Researcher: The target is a plasmid stabilization system protein from the Terrabacteria group: MTFQVEITPIAEAQIEQAYRWYRERNPEFADRWFRGLMNTIATLQEKPQRCALAVEHEIFPEEVRQLLYGKAKNVYRVLFAIRDDTVYVLYVRHSSQAPLTLNDVEELRGGI

The starting binder is this nanobody, numbered sequentially along its chain: EVQLVESGGGLVQAGGSLRLSCVASGIIVRNNVMAWYRQPPGNERDWVATIFRRFPLYADSVKGRFTVSRDNAKNTLYLQMNSLEPEDTATYYCWDDNQKIWGQGTLVTVSS

The two are predicted to dock like this:
Amino acid sequence: MTFQVEITPIAEAQIEQAYRWYRERNPEFADRWFRGLMNTIATLQEKPQRCALAVEHEIFPEEVRQLLYGKAKNVYRVLFAIRDDTVYVLYVRHSSQAPLTLNDVEELRGGI
Amino acid sequence: EVQLVESGGGLVQAGGSLRLSCVASGIIVRNNVMAWYRQPPGNERDWVATIFRRFPLYADSVKGRFTVSRDNAKNTLYLQMNSLEPEDTATYYCWDDNQKIWGQGTLVTVSS
Repeated sequence: MTFQVEITPIAEAQIEQAYRWYRERNPEFADRWFRGLMNTIATLQEKPQRCALAVEHEIFPEEVRQLLYGKAKNVYRVLFAIRDDTVYVLYVRHSSQAPLTLNDVEELRGGI
Repeated sequence: EVQLVESGGGLVQAGGSLRLSCVASGIIVRNNVMAWYRQPPGNERDWVATIFRRFPLYADSVKGRFTVSRDNAKNTLYLQMNSLEPEDTATYYCWDDNQKIWGQGTLVTVSS
């Protein structure tokens, strides 16, 4: 079964923030980083259930899984949920960031 | 043969608008990371925008003025350029990051 993959506005903002940070330092690396991230997210079209639950999964009312991208000190956690035939990428966070709390989620969504 | 063909370039006055198209043939691009770059006269090729599915990213210099989009039924990538400035004068190129191919380019000239 092939899933659709959607990236939520919150995840988009997080990806853009990281990309701009890299681009100010090394444009060539930033482009490779973004391409690699998008290709990694695209793999969720197949067997997204292969990914383990996120460490903070219990704060969510649904199963939230994580997919790791990157290596060494540039590892990102792609947090996503599977809803019917669609994968929703909910958050993209650097591995050095603390796991999300309920307050963090409310603050990120409060910009509605 | 795998090919990207840009069109829609031309001469436009400052403050005007223009829409560029990039038609892909020989490949299906709906799940590819696609981008627009531009090369101002006498300068290096600069990143303009990237899109994966419905998620766009923009260079700071064009954010809010340019919109990248795609029509999967037509296998086509678009760049809508509004509020054009003389500094936007360049040859614009379409890029498929998965296939590592460039289009031939389309010239945009913005007169003051």

Modeller: All structures and effects on binding here are computer predictions, not measurements.

Researcher: What does serine in place of Phe55, in the binder's CDR2 loop, do?

Modeller: It is predicted to be deleterious. The phenylalanine lies against the target's Ile7, Glu12, Ile15, Phe34 and Met38, while serine reaches only Ile7. That probably leaves a largely hydrophobic patch uncovered, and the starting sequence remains the working design.

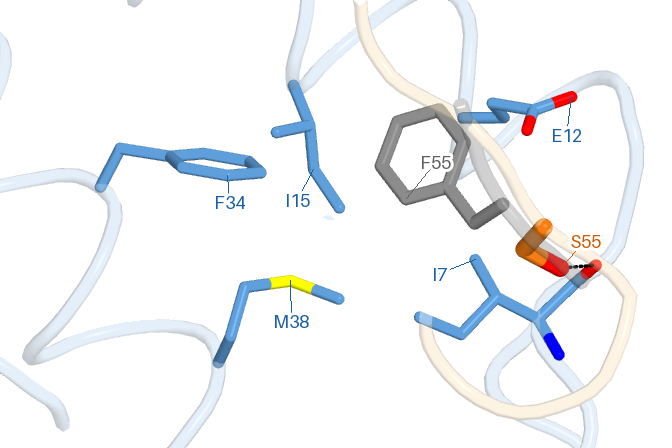
Serine in place of Phe55, with the old side chain gray, the new one orange, and target Ile7, Glu12, Ile15, Phe34 and Met38 blue. Only one of the repeated predictions is pictured each time, with dashes for its possible hydrogen bonds; the discussion ignores those that don't recur across predictions.

Researcher: And arginine in place of Leu57, in the same loop?

Modeller: That mutation is computed to be unfavorable. Leucine rests on the target's Glu16, Tyr19 and Phe34. The candidate cannot be placed reliably, but a charged group may suit those aromatic rings poorly, despite the nearby glutamate.

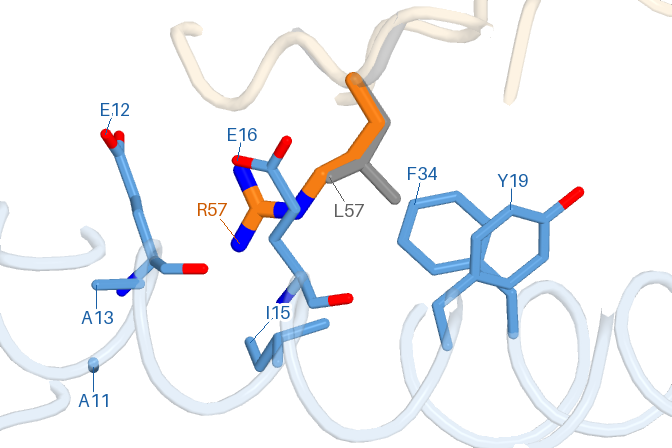
Arginine in place of Leu57, overlaid on the earlier pose near target Glu16, Tyr19 and Phe34.

Researcher: What about lysine in place of Asn31 in CDR1, with tyrosine in place of Arg54 in CDR2?

Modeller: Together they are predicted to be strongly deleterious. Asn31 hydrogen-bonds to target Gln45, and Arg54 forms a salt bridge with target Glu6. The new arrangement is uncertain. Tyrosine cannot keep that charge pairing, though either mutation could be responsible.

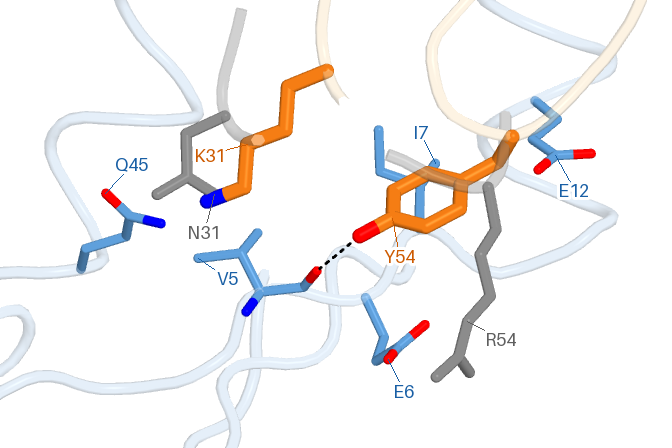
Lysine in place of Asn31 and tyrosine in place of Arg54, with target Glu6 and Gln45.

Researcher: How does the binder fare with proline in place of Thr50 and isoleucine in place of Phe55?

Modeller: This CDR2 pair is computed to be highly unfavorable. Thr50 touches target Phe34, part of the patch under the binder's Phe55. No dependable pose emerges. Proline might distort the backbone and isoleucine might cover less surface, but their effects cannot be separated.

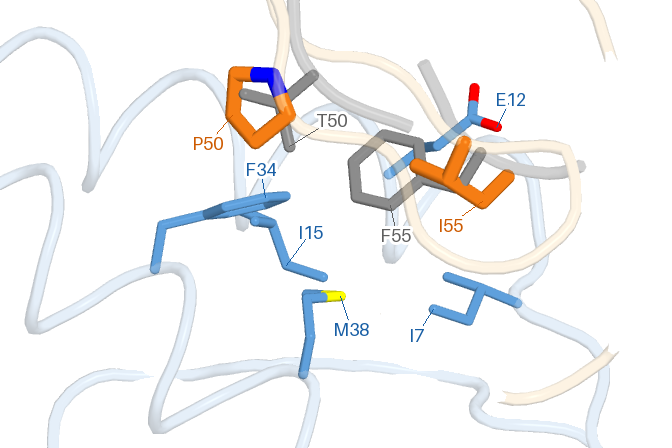
Proline in place of Thr50 and isoleucine in place of Phe55, with target Ile7, Ile15, Phe34 and Met38.

Researcher: Suppose CDR2 has glutamine in place of Thr50 and arginine in place of Tyr58.

Modeller: The combination is predicted to be deleterious. Position 50 trades target Phe34 for packing and a hydrogen bond with target Arg35. Tyr58 only grazes target Arg20, and its replacement finds no stable partner. The binder shifts, gaining CDR1 contacts with the target's Asn39 and Gln45 but losing packing on Ile15, Glu16 and Tyr19, apparently a poor exchange.

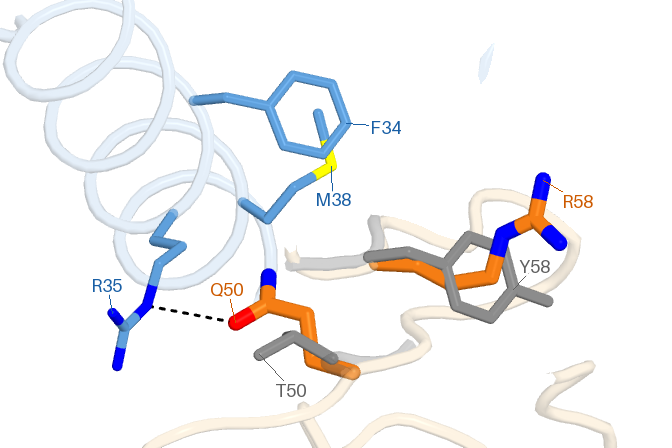
Glutamine in place of Thr50 and arginine in place of Tyr58, with the old binder overlaid on the new pose near target Phe34, Arg35 and Met38.

Researcher: What of leucine in place of Phe55 with valine in place of Leu57?

Modeller: That candidate is computed to be unfavorable. The original binder residues cover the target from Ile7 across to Tyr19, and both touch its Phe34. The smaller replacements may fill this surface less well, although their contacts are unresolved.

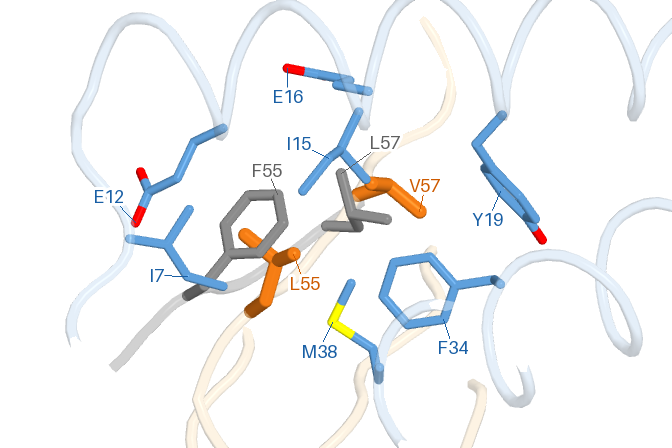
Leucine in place of Phe55 and valine in place of Leu57, with target Ile7, Ile15, Tyr19 and Phe34.

Researcher: And isoleucine in place of Arg53, also in CDR2?

Modeller: It is predicted to be severely deleterious. Arginine hydrogen-bonds to the backbone of Val5, in a target strand. There is no trustworthy structure for the candidate, but isoleucine's side chain cannot make that bond, a plausible cause.

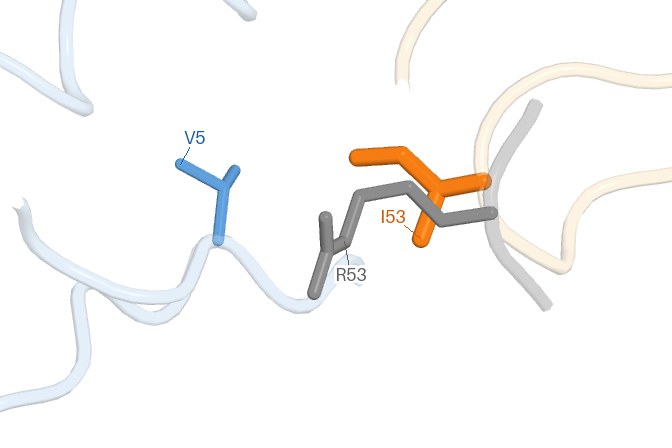
Isoleucine in place of Arg53, with target Val5.

Researcher: What happens with glutamate in place of Leu57 in the binder?

Modeller: This is computed to be very unfavorable, and the binder's position is left unclear. Leucine's site includes the target's Glu16, Tyr19 and Phe34, so I suspect both repulsion between the glutamates and a cost for burying charge.

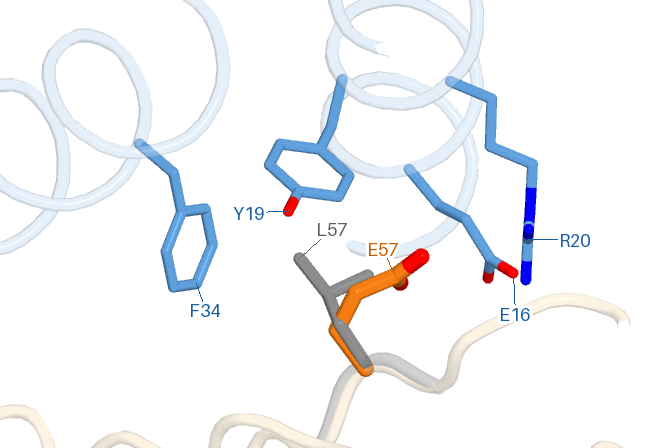
Glutamate in place of Leu57, overlaid on the earlier pose near target Glu16, Tyr19, Arg20 and Phe34.

Researcher: How about tryptophan in place of Thr50 in CDR2?

Modeller: That mutation is predicted to be strongly beneficial. Where threonine touches only target Phe34, tryptophan packs against the target's Asp31, Phe34 and Arg35 and hydrogen-bonds to Tyr19. Its broad ring, which carries a hydrogen-bond donor, seems well suited to this helical surface. Binder Arg53 also gains packing on target Val5. This becomes the working design.

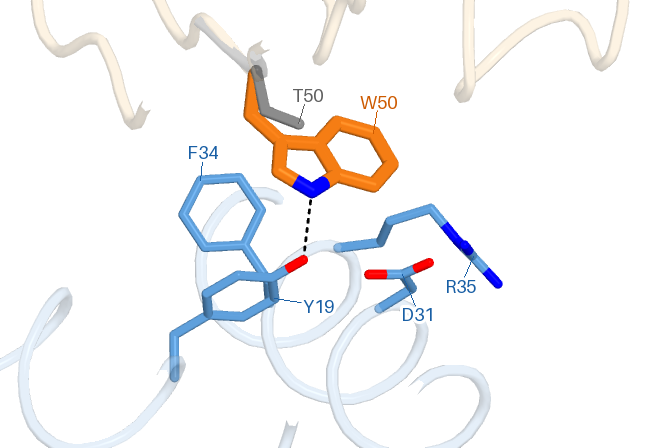
Tryptophan in place of Thr50, with target Tyr19, Asp31, Phe34 and Arg35.

Researcher: On that design, what does threonine in place of Pro56 do?

Modeller: It is computed to be highly unfavorable. Neither residue holds a steady contact with the target, so the effect looks indirect, perhaps through the shape of CDR2. Binder Asn31 loses its hydrogen bond to target Gln45, while binder Trp50 and Arg53 lose packing on target Asp31 and Val5, respectively.

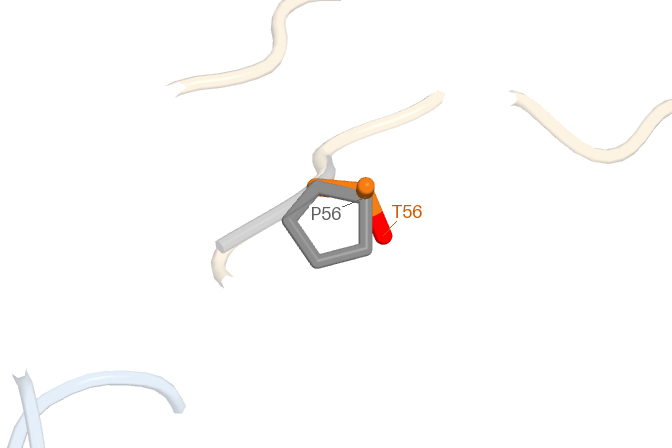
Threonine in place of Pro56, with no target residue near enough to show.

Researcher: And valine in place of Trp50 with leucine in place of Phe52?

Modeller: The pair is predicted to be strongly deleterious. It removes the binder's tryptophan ring from target Phe34 and its neighbors, along with the CDR2 phenyl ring that covers target Ile7, Met38 and Ala42. Lost packing is a likely explanation, but no reliable pose confirms it.

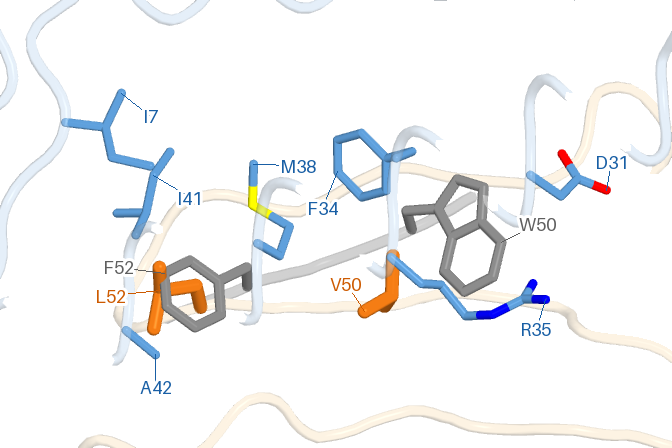
Valine in place of Trp50 and leucine in place of Phe52, with target Ile7, Phe34, Met38 and Ala42.

Researcher: In CDR3, what about leucine in place of Asp97?

Modeller: That is computed to be very unfavorable. Aspartate lies against target Arg35 and forms a salt bridge with it. Where leucine would sit is unclear, but it offers the arginine no counter-charge, which probably matters.

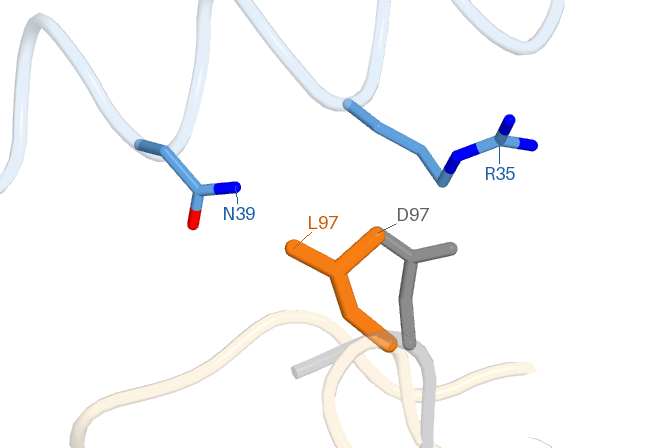
Leucine in place of Asp97, overlaid on the earlier pose near target Arg35 and Asn39.

Researcher: Take phenylalanine in place of Val33 in CDR1, together with aspartate in place of Phe55 in CDR2.

Modeller: This candidate is predicted to be severely deleterious, with no well-defined placement. Valine touches target Met38, where a ring might crowd the interface. Aspartate would bring negative charge to the hydrophobic patch beside target Glu12. Either could do the damage.

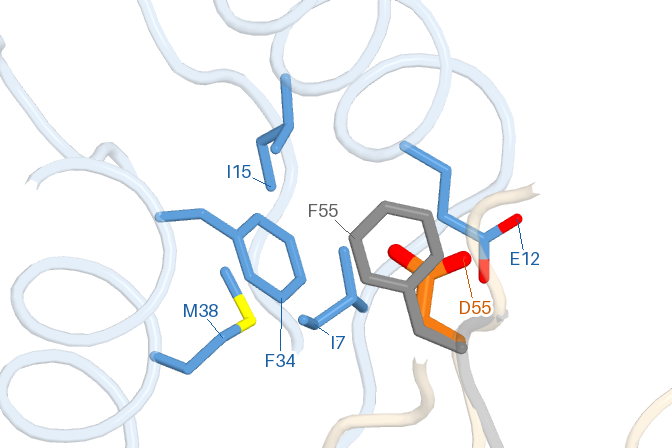
Aspartate in place of Phe55, overlaid on the earlier pose near target Ile7, Glu12, Ile15, Phe34 and Met38.

Researcher: What does the binder make of glutamate in place of Asp97?

Modeller: The mutation is computed to be highly unfavorable. The charge is preserved, but the longer side chain leaves target Arg35 to pack and hydrogen-bond with target Asn39. The binder shifts, rearranging its CDR1 contacts, and its framework Trp47 comes off target Tyr19 and Arg23. Length seems to matter here as well as charge.

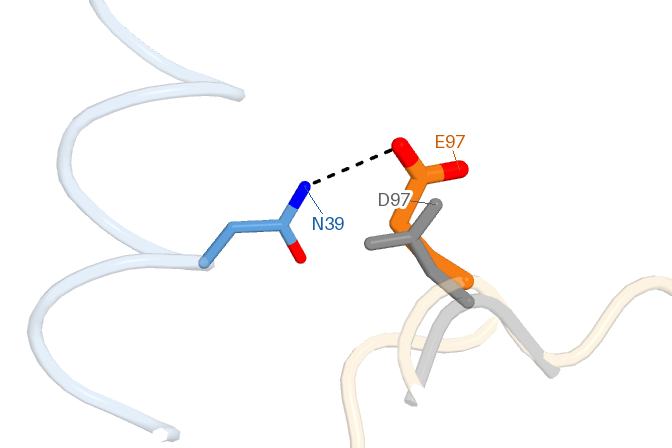
Glutamate in place of Asp97, with the old binder overlaid on the new pose near target Asn39.

Researcher: And phenylalanine in place of Leu57 in CDR2?

Modeller: It is predicted to be strongly deleterious. Leucine fits against target Glu16, Tyr19 and Phe34, whereas the ring's contacts cannot be established. It may compete for space with the binder's own Phe55.

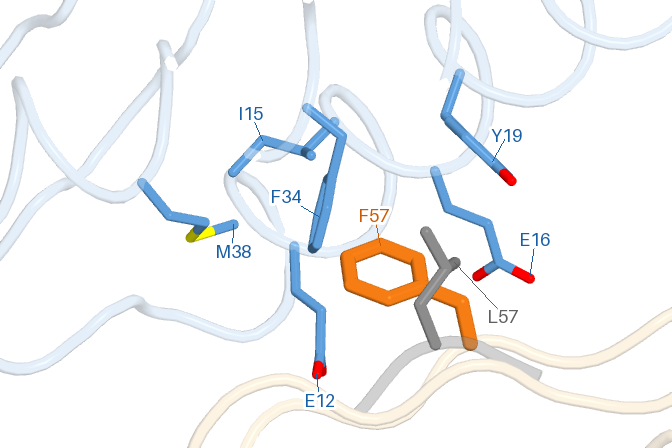
Phenylalanine in place of Leu57, with target Ile15, Glu16, Tyr19 and Phe34.

Researcher: What about serine in place of Phe55 together with phenylalanine in place of Leu57?

Modeller: Together they are computed to be favorable. Binder Ser55 packs against target Ile7 and Glu12, hydrogen-bonding to Glu12 and to the backbone of Ile7. Binder Phe57 keeps leucine's contacts with target Glu16 and Phe34, gives up Tyr19, and reaches Glu12 and Ile15, where the old ring rested.

Elsewhere, binder Trp50 gains packing on target Tyr19. In the framework, Tyr37 gains a hydrogen bond to target Asp31 and Asp46 a salt bridge with target Arg23, though binder Asn31 loses its bond to target Gln45.

Each mutation alone is predicted to be deleterious, in serine's case on the starting sequence. Probably serine makes room for the new ring, which in turn covers surface that serine leaves bare. Both join the working design.

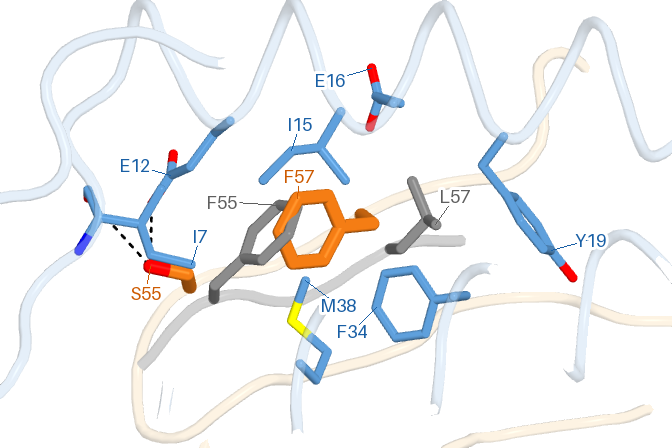
Serine in place of Phe55 and phenylalanine in place of Leu57, with target Ile7, Glu12, Ile15, Glu16 and Phe34.

Researcher: From there, what about arginine in place of Asn32 in CDR1 and alanine in place of Pro56 in CDR2?

Modeller: That candidate is predicted to be strongly deleterious. Asn32 only brushes target Ala42, as Pro56 does target Glu12 and Glu16, and neither replacement makes a lasting contact. New contacts appear with the target's Gln4, Val5 and Asn39, but binder Trp50 loses its hold on target Tyr19, and binder Trp47 leaves target Arg23. Altered loop shape is a possible cause, though neither mutation is isolated.

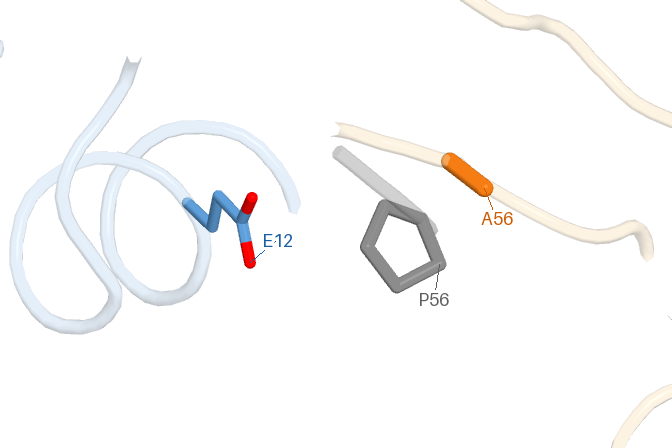
Alanine in place of Pro56, with target Glu12.

Researcher: Which design is best overall?

Modeller: The one with tryptophan in place of Thr50, serine in place of Phe55 and phenylalanine in place of Leu57. It is computed to be far more favorable than the start, and its interface is predicted with confidence.

Its sequence is: EVQLVESGGGLVQAGGSLRLSCVASGIIVRNNVMAWYRQPPGNERDWVAWIFRRSPFYADSVKGRFTVSRDNAKNTLYLQMNSLEPEDTATYYCWDDNQKIWGQGTLVTVSS

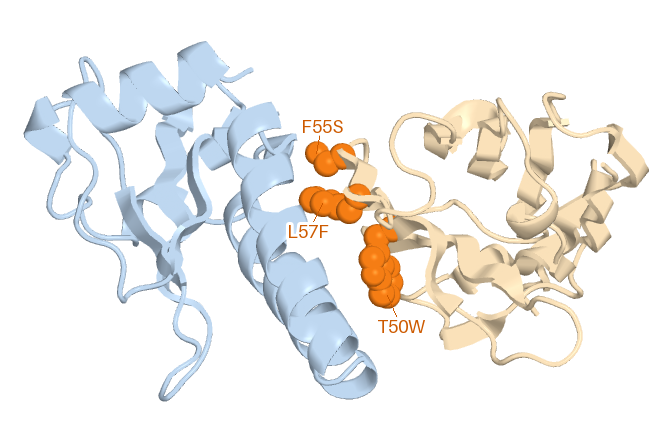
The final complex, with the target pale blue, the binder pale orange and the side chains that differ from the start as orange spheres.

Researcher: So what does this target want from a binder?

Modeller: The predictions favor an aromatic core in CDR2. Trp50 sits against target Tyr19, Asp31, Phe34 and Arg35; Phe52 against target Ile7, Met38, Ile41 and Ala42; and Phe57 against target Ile15 and Phe34, paired with a small, hydrogen-bonding serine at binder position 55.

Around that core, they favor keeping binder Arg53 beside target Val5, the short acidic Asp97 opposite target Arg35, and Pro56, probably for loop shape. The framework contributes too, with Trp47 on target Tyr19 and Arg23, and salt bridges from Asp46, Asp60 and Lys63 to target Arg23, Arg20 and Glu16, respectively.

In the binder, they disfavor shrinking positions 50 and 52 together, lengthening Asp97 or making it hydrophobic, and putting a charge or another phenyl ring at 57 while Phe55 remains. They also disfavor removing that ring with nothing to take over its surface, so positions 55 and 57 are best chosen as a pair.